# Tuning a nanobody against a mycobacterial oxidoreductase

The target is an oxidoreductase from Mycobacteriaceae, possibly just one domain of it: MLDEFDLARLGELPQIEITTPQSHGSPVQRGPSVRTVLDAAGAADIRSVRIEGSDPAQTLTAAELTDRVVLSFTKRDTVKLAAADLDRDRWVRDVQTVVVNP

The starting binder is a 125-residue nanobody: QVQLQESGGGLVQAGGSLRLSCAASGRGFSRYAMGWFRQAPGKEREFVATISSDGDRTYYTDSVKGRFTISRDNAKNTVYLQMNSLKPDDTAVYYCAAWIRVIDDDGGVIFDEYWGQGTQVTVSS

Numbering runs sequentially along each chain, without an antibody numbering scheme. Every structure and every change in binding here comes from computation, not from the lab.

The site spans the target's helical residues R9, G11, E12, T36, D39 and A40, strand residues R30, F73, T74 and D77, and loop residues L13, P14, Q15, K75 and R76. At the start, the binder's CDR1 and CDR2 sit around target E12, P14 and D39, while CDR3 reaches across to R30, F73 and D77.

Each round mutates the binder and compares the result with the template, the best design so far.

## Round 1: T50->A, R101->V, I103->R

The predicted binding call for these three mutations is a loss. In CDR2, T50 rests against target P14, whereas alanine only grazes E12. In CDR3, valine at 101 still touches target F73 but gives up the salt bridge to D77, which the new R103 takes over.

The pose shifts, and binder Y59 trades its contacts with target P14 and T36 and its hydrogen bond to D39 for a hydrogen bond to E12. No single mutation can be blamed, and the starting design remains the template.

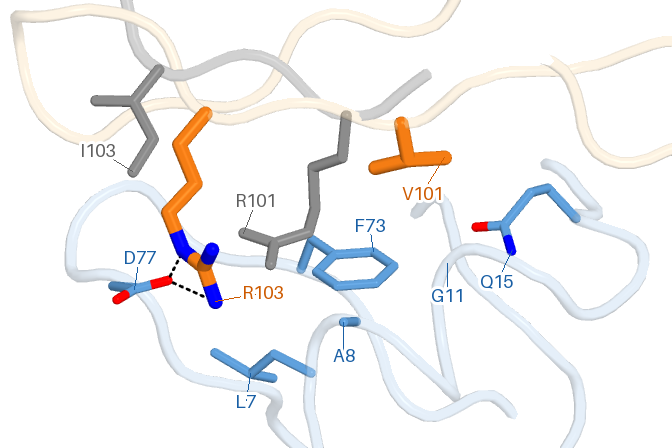
R101->V and I103->R near target Q15, F73 and D77, with old side chains gray, new ones orange and target residues blue. Dashes in these pictures mark polar contacts in a single prediction; a bond that most other predictions lack is treated as absent in the text.

## Round 2: F111->W

The F111->W variant is predicted to engage the target more strongly than the template does. This CDR3 position lies against target Q15, R30 and F73, and tryptophan keeps all three partners. Its larger ring probably covers them better, as aromatic faces suit both arginine and other rings. Binder S52 also gains a contact with target E12. W111 joins the template.

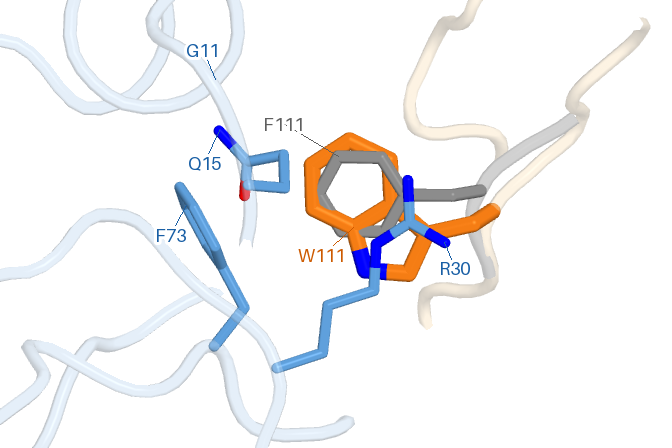
F111->W beside target Q15, R30 and F73.

## Round 3: T50->Y, V109->G, E113->L

For this variant, predicted affinity falls sharply, and no reliable complex emerges. Tyrosine adds bulk where T50 meets target P14. In CDR3, glycine removes the side chain that V109 lays against target K75 and D77, and leucine cannot replace the E113 salt bridge to target R30. Any of these could be costly, and none is kept.

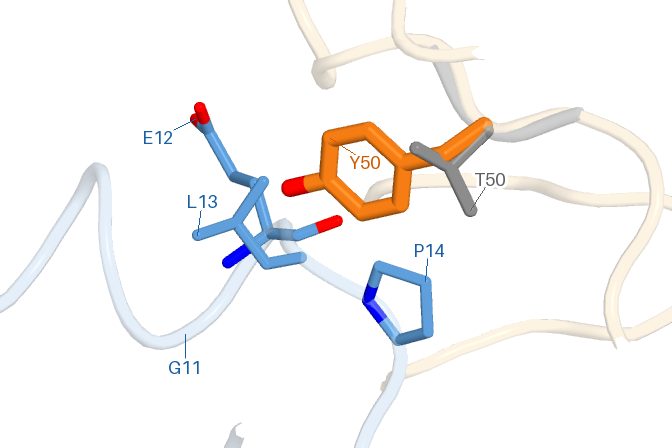
T50->Y, laid onto the template's pose, with target E12, L13 and P14.

## Round 4: S53->I, Y59->R, G108->R

This combination seems to hurt predicted binding badly, leaving the binder's placement uncertain. S53 and G108 only brush target E12 and K75. Y59, however, spreads from CDR2 over target L13, P14, T36, D39 and A40 and hydrogen-bonds to D39. Losing that ring is a plausible cause, though R108 also puts positive charge near K75. The template stands.

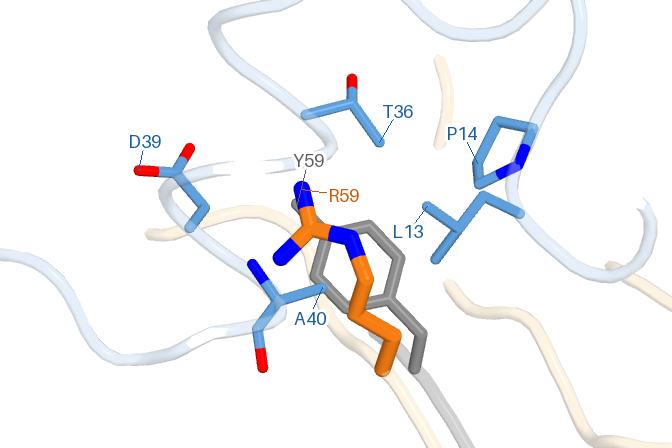
Y59->R among target L13, P14, T36, D39 and A40.

## Round 5: T50->S

With T50->S, the binder's predicted hold loosens greatly. Serine keeps the hydroxyl but lacks threonine's methyl, and firm contact with target P14 fades to a light touch on E12 and P14. Although binder W99 gains contact with E12, Y59 loses P14, T36 and its hydrogen bond to D39.

Y59 suffers the same losses alongside alanine in round 1, suggesting that threonine's shape helps seat this part of CDR2. T50 stays.

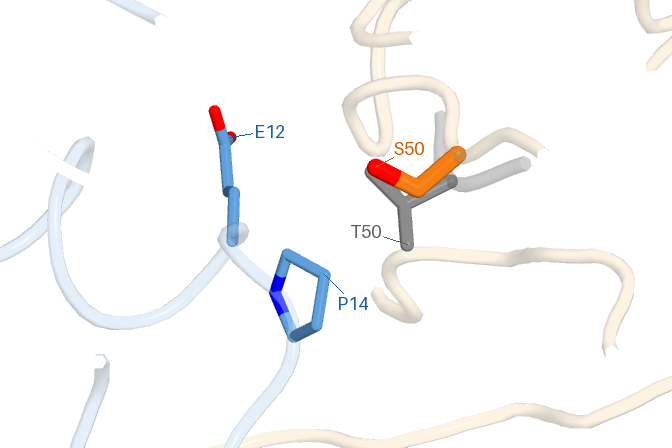
T50->S next to target E12 and P14.

## Round 6: S52->L, R101->F, V109->I

The computed call for this trio is a heavy loss, with no dependable binding arrangement. Leucine puts a greasy group where S52 meets the charged target E12. Phenylalanine cannot reproduce the R101 salt bridge to D77, and isoleucine enlarges the residue beside K75. Their effects cannot be separated, and all are dropped.

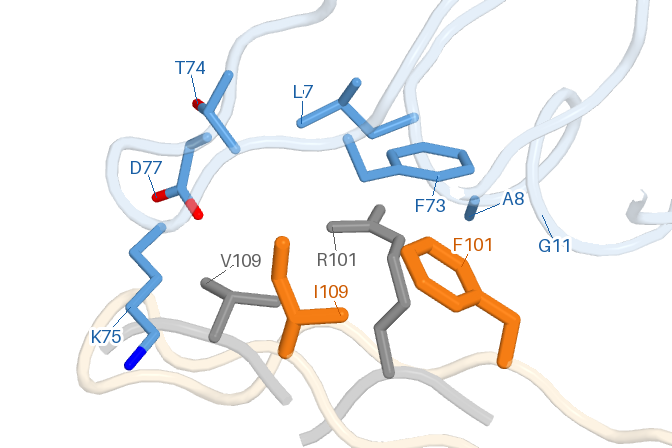
R101->F and V109->I near target F73, K75 and D77.

## Round 7: R101->N

The R101->N variant is expected to engage the target far more weakly, and its pose is unresolved. Arginine lies along target F73 while pairing with D77. Asparagine is shorter and neutral, so it probably lacks the reach to combine packing with a polar contact. Tested alone, this mutation shows that position 101 matters. R101 stays.

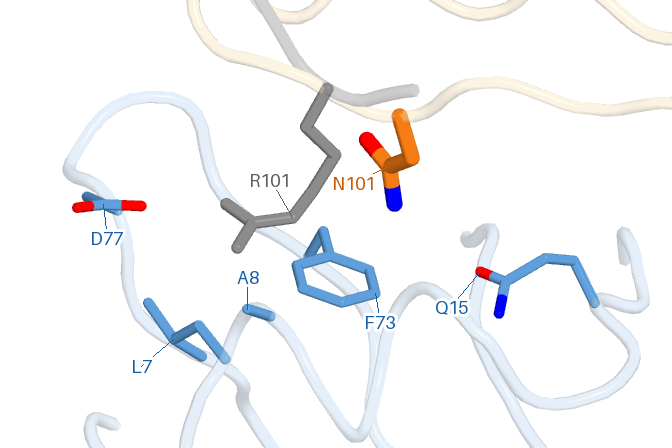
R101->N with target L7, F73 and D77.

## Round 8: G107->T

For G107->T, predicted affinity stays about level. Both residues merely skim target K75, so this CDR3 position appears peripheral. Binder R101 picks up contact with target L7, and I103 with D77, without a clear benefit. The template keeps glycine.

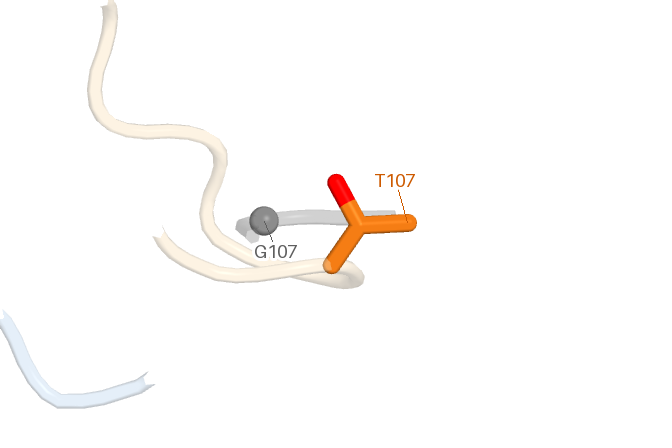
G107->T, with the old binder laid onto the new pose and no target residue close enough to draw.

## Round 9: T50->Y

T50->Y seems to hurt severely in the prediction, which finds no convincing pose. The large ring probably cannot fit where threonine meets target P14. This mutation alone could account for round 3, so that round says little about positions 109 and 113. With smaller and larger replacements both faring poorly, T50 looks closely matched to its space and is retained.

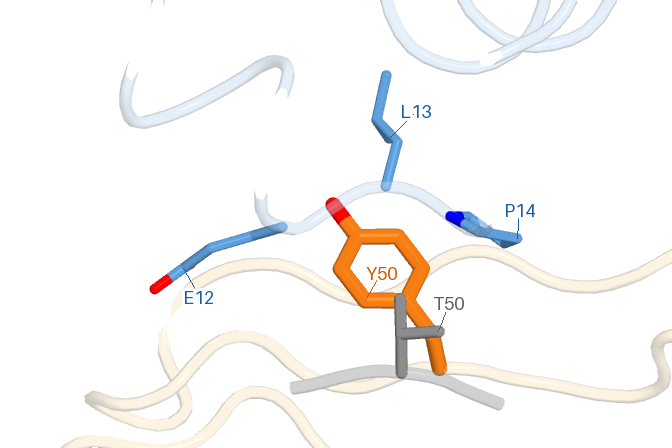
T50->Y against target E12, L13 and P14.

## Round 10: A33->T

With A33->T, the modelled hold tightens. This CDR1 position sits against target E12 both before and after, so the contacts do not explain the gain. A slightly larger, polar side chain may simply fit the glutamate better. T33 enters the template alongside W111.

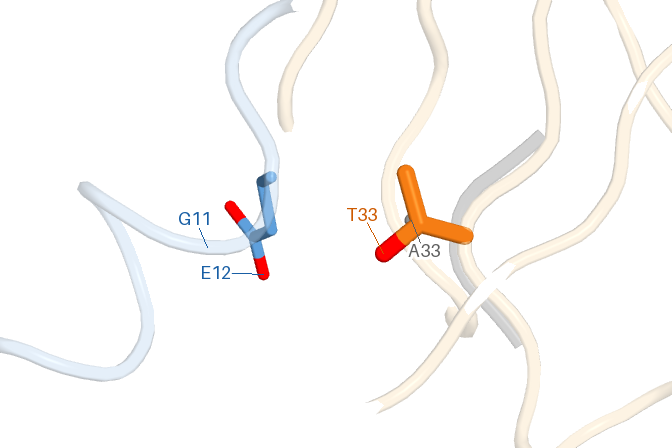
A33->T beside target G11 and E12.

## Round 11: T33->R

The predicted call for T33->R is a large loss, and no trustworthy complex forms. Arginine complements target E12 in charge, but is much longer than the threonine resting there. The likely lesson is that this spot has room only for a small residue. T33 stays.

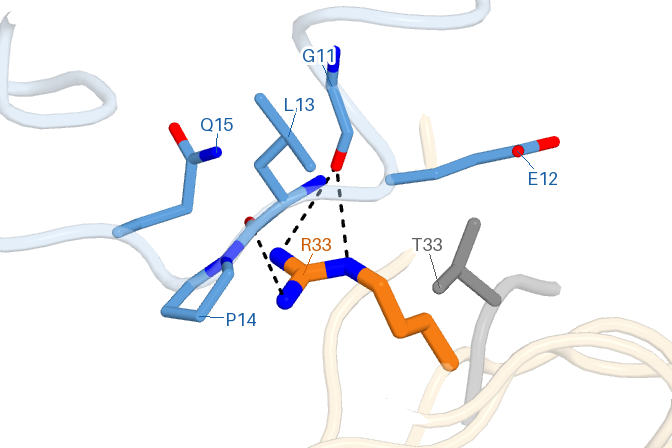
T33->R near target G11, E12, L13 and P14.

## Round 12: S52->E, W99->R, R101->G

This variant is predicted to engage the target much less strongly, without settling into a clear pose. Glutamate at 52 brings negative charge up to target E12. Arginine replaces the CDR3 tryptophan that hydrogen-bonds to the backbone of target G11, and glycine strips away the side chain serving F73 and D77. All three are plausible liabilities, and none carries forward.

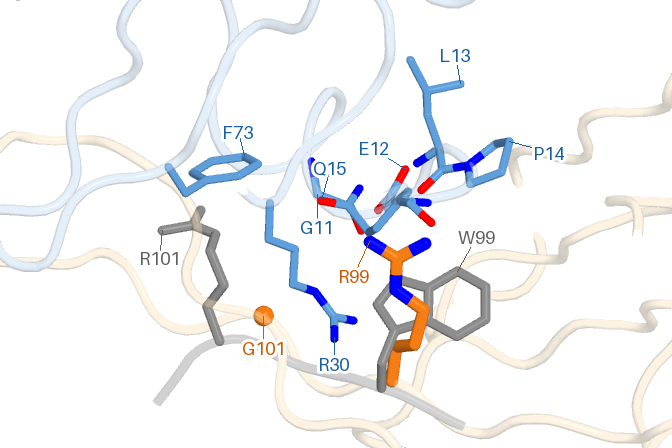
W99->R and R101->G, laid onto the template's pose, with target G11, E12 and F73.

## Round 13: W111->D

For W111->D, computed affinity falls steeply, and the binder cannot be placed reliably. Aspartate could in principle pair with target R30, but it offers little surface to Q15 and F73. Together with round 2, this suggests the patch rewards aromatic area over charge. W111 stays.

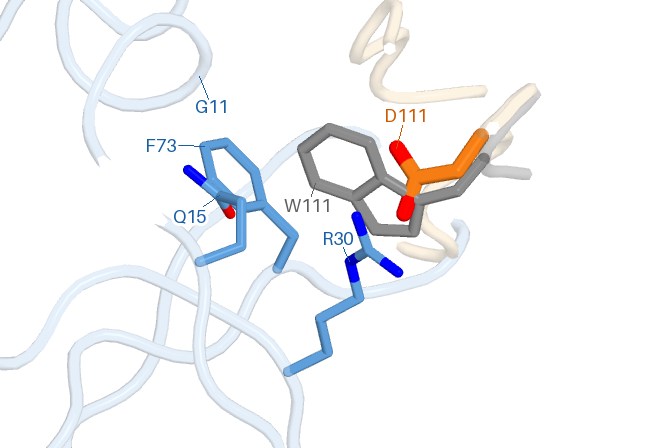
W111->D, laid onto the template's pose, with target Q15, R30 and F73.

## Round 14: G108->E

G108->E seems to do little to predicted binding. Glycine hardly reaches target K75, while glutamate leans on it and forms a salt bridge. Meanwhile, binder R57 loses contact with target R9. Salt bridges at an interface's edge often gain little because water competes for both charges, which may apply here. The mutation is not adopted.

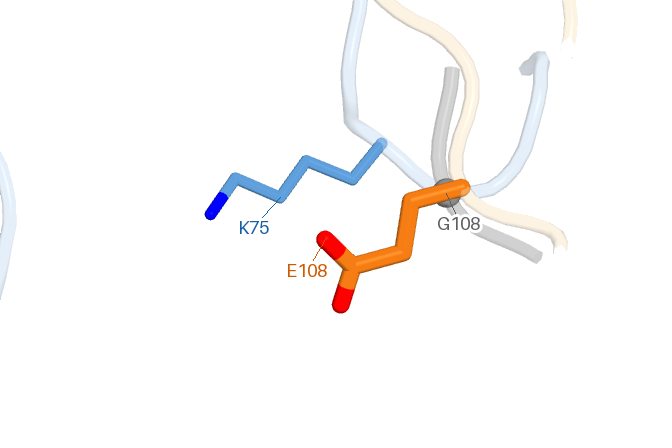
G108->E with target K75.

## Round 15: T33->Y, W99->H, V109->Q

With these mutations, the predicted hold loosens drastically and the pose becomes uncertain. Tyrosine may crowd target E12, as arginine appears to do at 33. Histidine shrinks the residue bonded to the G11 backbone, and glutamine lengthens the one against K75 and D77. Their shares of the loss are unknown, and the template is unchanged.

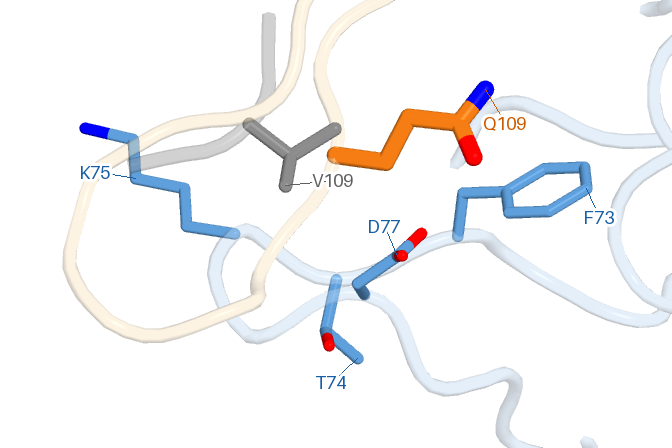
V109->Q, laid onto the template's pose, with target T74, K75 and D77.

## Round 16: R57->Y

The modelled call for R57->Y is a loss. In this template, the CDR2 arginine sits near the like-charged target R9 but also forms a salt bridge with E12. Tyrosine keeps the R9 contact while removing both the repulsion and the bridge. Binder V109 also loses its backbone hydrogen bond to K75 and its contact with D77. The E12 pairing seems worth the nearby repulsion, and R57 stays.

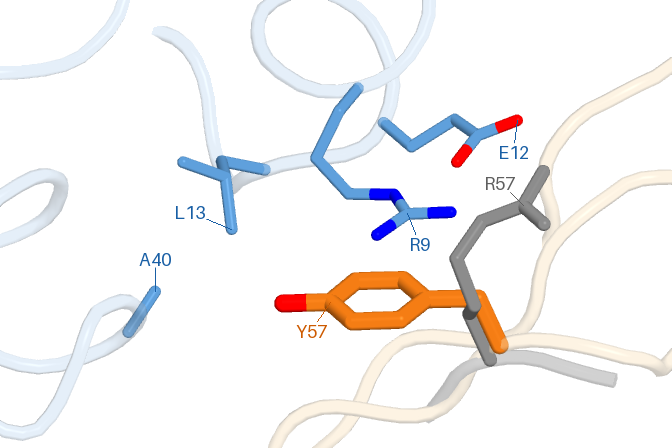
R57->Y near target R9, E12 and L13.

## Round 17: I100->R, G108->N, V109->N

This CDR3 variant is predicted to engage the target more strongly than the template does. Position 100 makes no lasting target contact before or after. N108 now rests on target K75. N109 preserves valine's contacts with K75 and D77 and its backbone-to-backbone hydrogen bond, then adds a side-chain hydrogen bond to the K75 backbone. Binder R101 swaps its D77 salt bridge for a hydrogen bond to the backbone of target T74.

Small amides plausibly suit this loop's available backbone groups, but no mutation can claim the gain alone. All three enter the template.

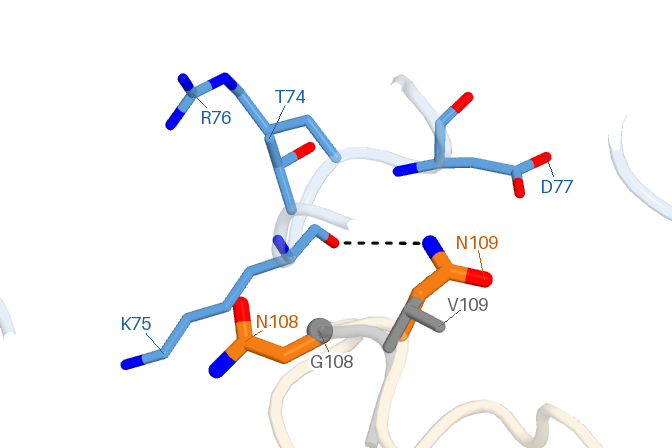
V109->N and G108->N along target T74, K75, R76 and D77.

## Round 18: R57->Y, W99->H, N109->W

For this variant, predicted affinity falls a long way. Y57 touches target R9 and L13 but forfeits the E12 salt bridge, while H99 keeps the hydrogen bond to G11. W109 retains contact with D77 but loses K75, including both hydrogen bonds. R101 regains its D77 salt bridge, which does not rescue the design.

R57->Y is already unfavorable alone, and detaching from K75 probably adds to the cost. The template stands.

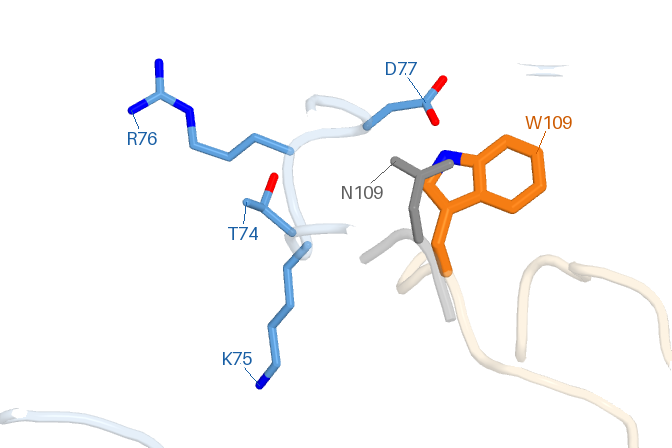
N109->W beside target T74, K75, R76 and D77.

## Round 19: W99->S, R101->F, N108->W

These mutations seem to hurt predicted binding greatly, yielding no credible pose. Serine is probably too short to reach target G11 as W99 does. Phenylalanine has no side-chain donor to replace the R101 hydrogen bond to T74, and tryptophan adds bulk beside K75. The causes remain entangled, and none of the mutations is kept.

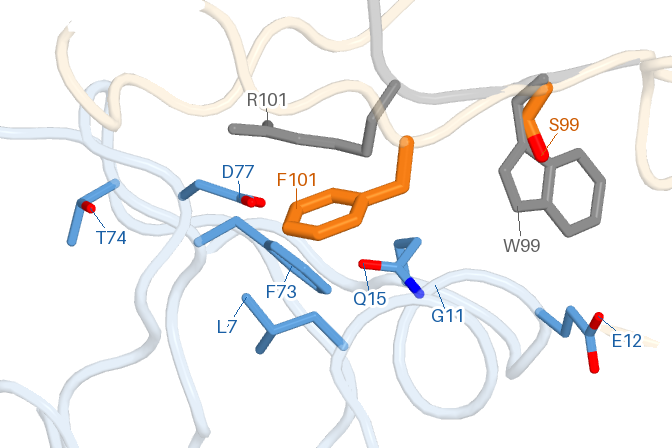
R101->F and W99->S, laid onto the template's pose, with target G11, F73 and T74.

## The best design

The best design comes from round 17 and carries A33->T, I100->R, G108->N, V109->N and F111->W. Its predicted binding is far better than the starting design's, and its interface is modelled with confidence.

Its sequence is: QVQLQESGGGLVQAGGSLRLSCAASGRGFSRYTMGWFRQAPGKEREFVATISSDGDRTYYTDSVKGRFTISRDNAKNTVYLQMNSLKPDDTAVYYCAAWRRVIDDDGNNIWDEYWGQGTQVTVSS

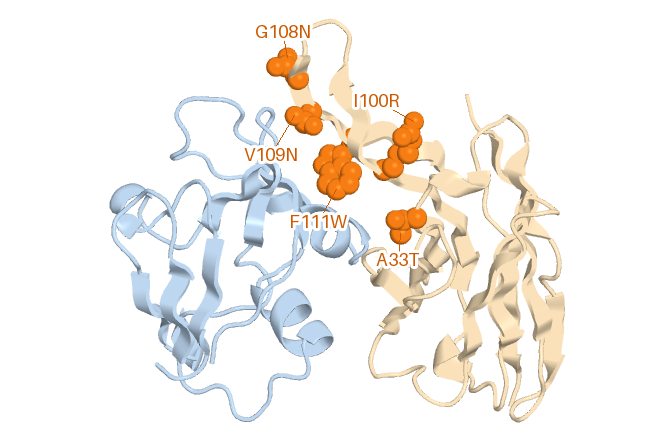
The whole complex, with the target pale blue, the binder pale orange and side chains that differ from the start as orange spheres.

## What this target wants

Around target E12 and P14, the predictions favor compact, closely fitting residues. Threonine is preferred at binder positions 33 and 50, and in the best design T50 hydrogen-bonds to the E12 backbone. R57 supplies a salt bridge to E12, while Y59 covers the neighboring surface and hydrogen-bonds to D39.

In CDR3, they favor a large aromatic at 111 against target Q15, R30 and F73, and arginine at 101 to combine packing on F73 with a polar contact. Asparagines at 108 and 109 appear to suit the K75 loop, although their benefit is seen only together with R100. W99, S52 and the E113 salt bridge to target R30 are sensible to keep, but none is tested alone.

The predictions argue against bulk at 33 or 50, trimming T50, replacing R57 or R101, and exchanging the ring at 111 for a small charged group. Adding an opposite charge brings no predicted gain at 33, 108 or 111, so fit should come before charge pairing.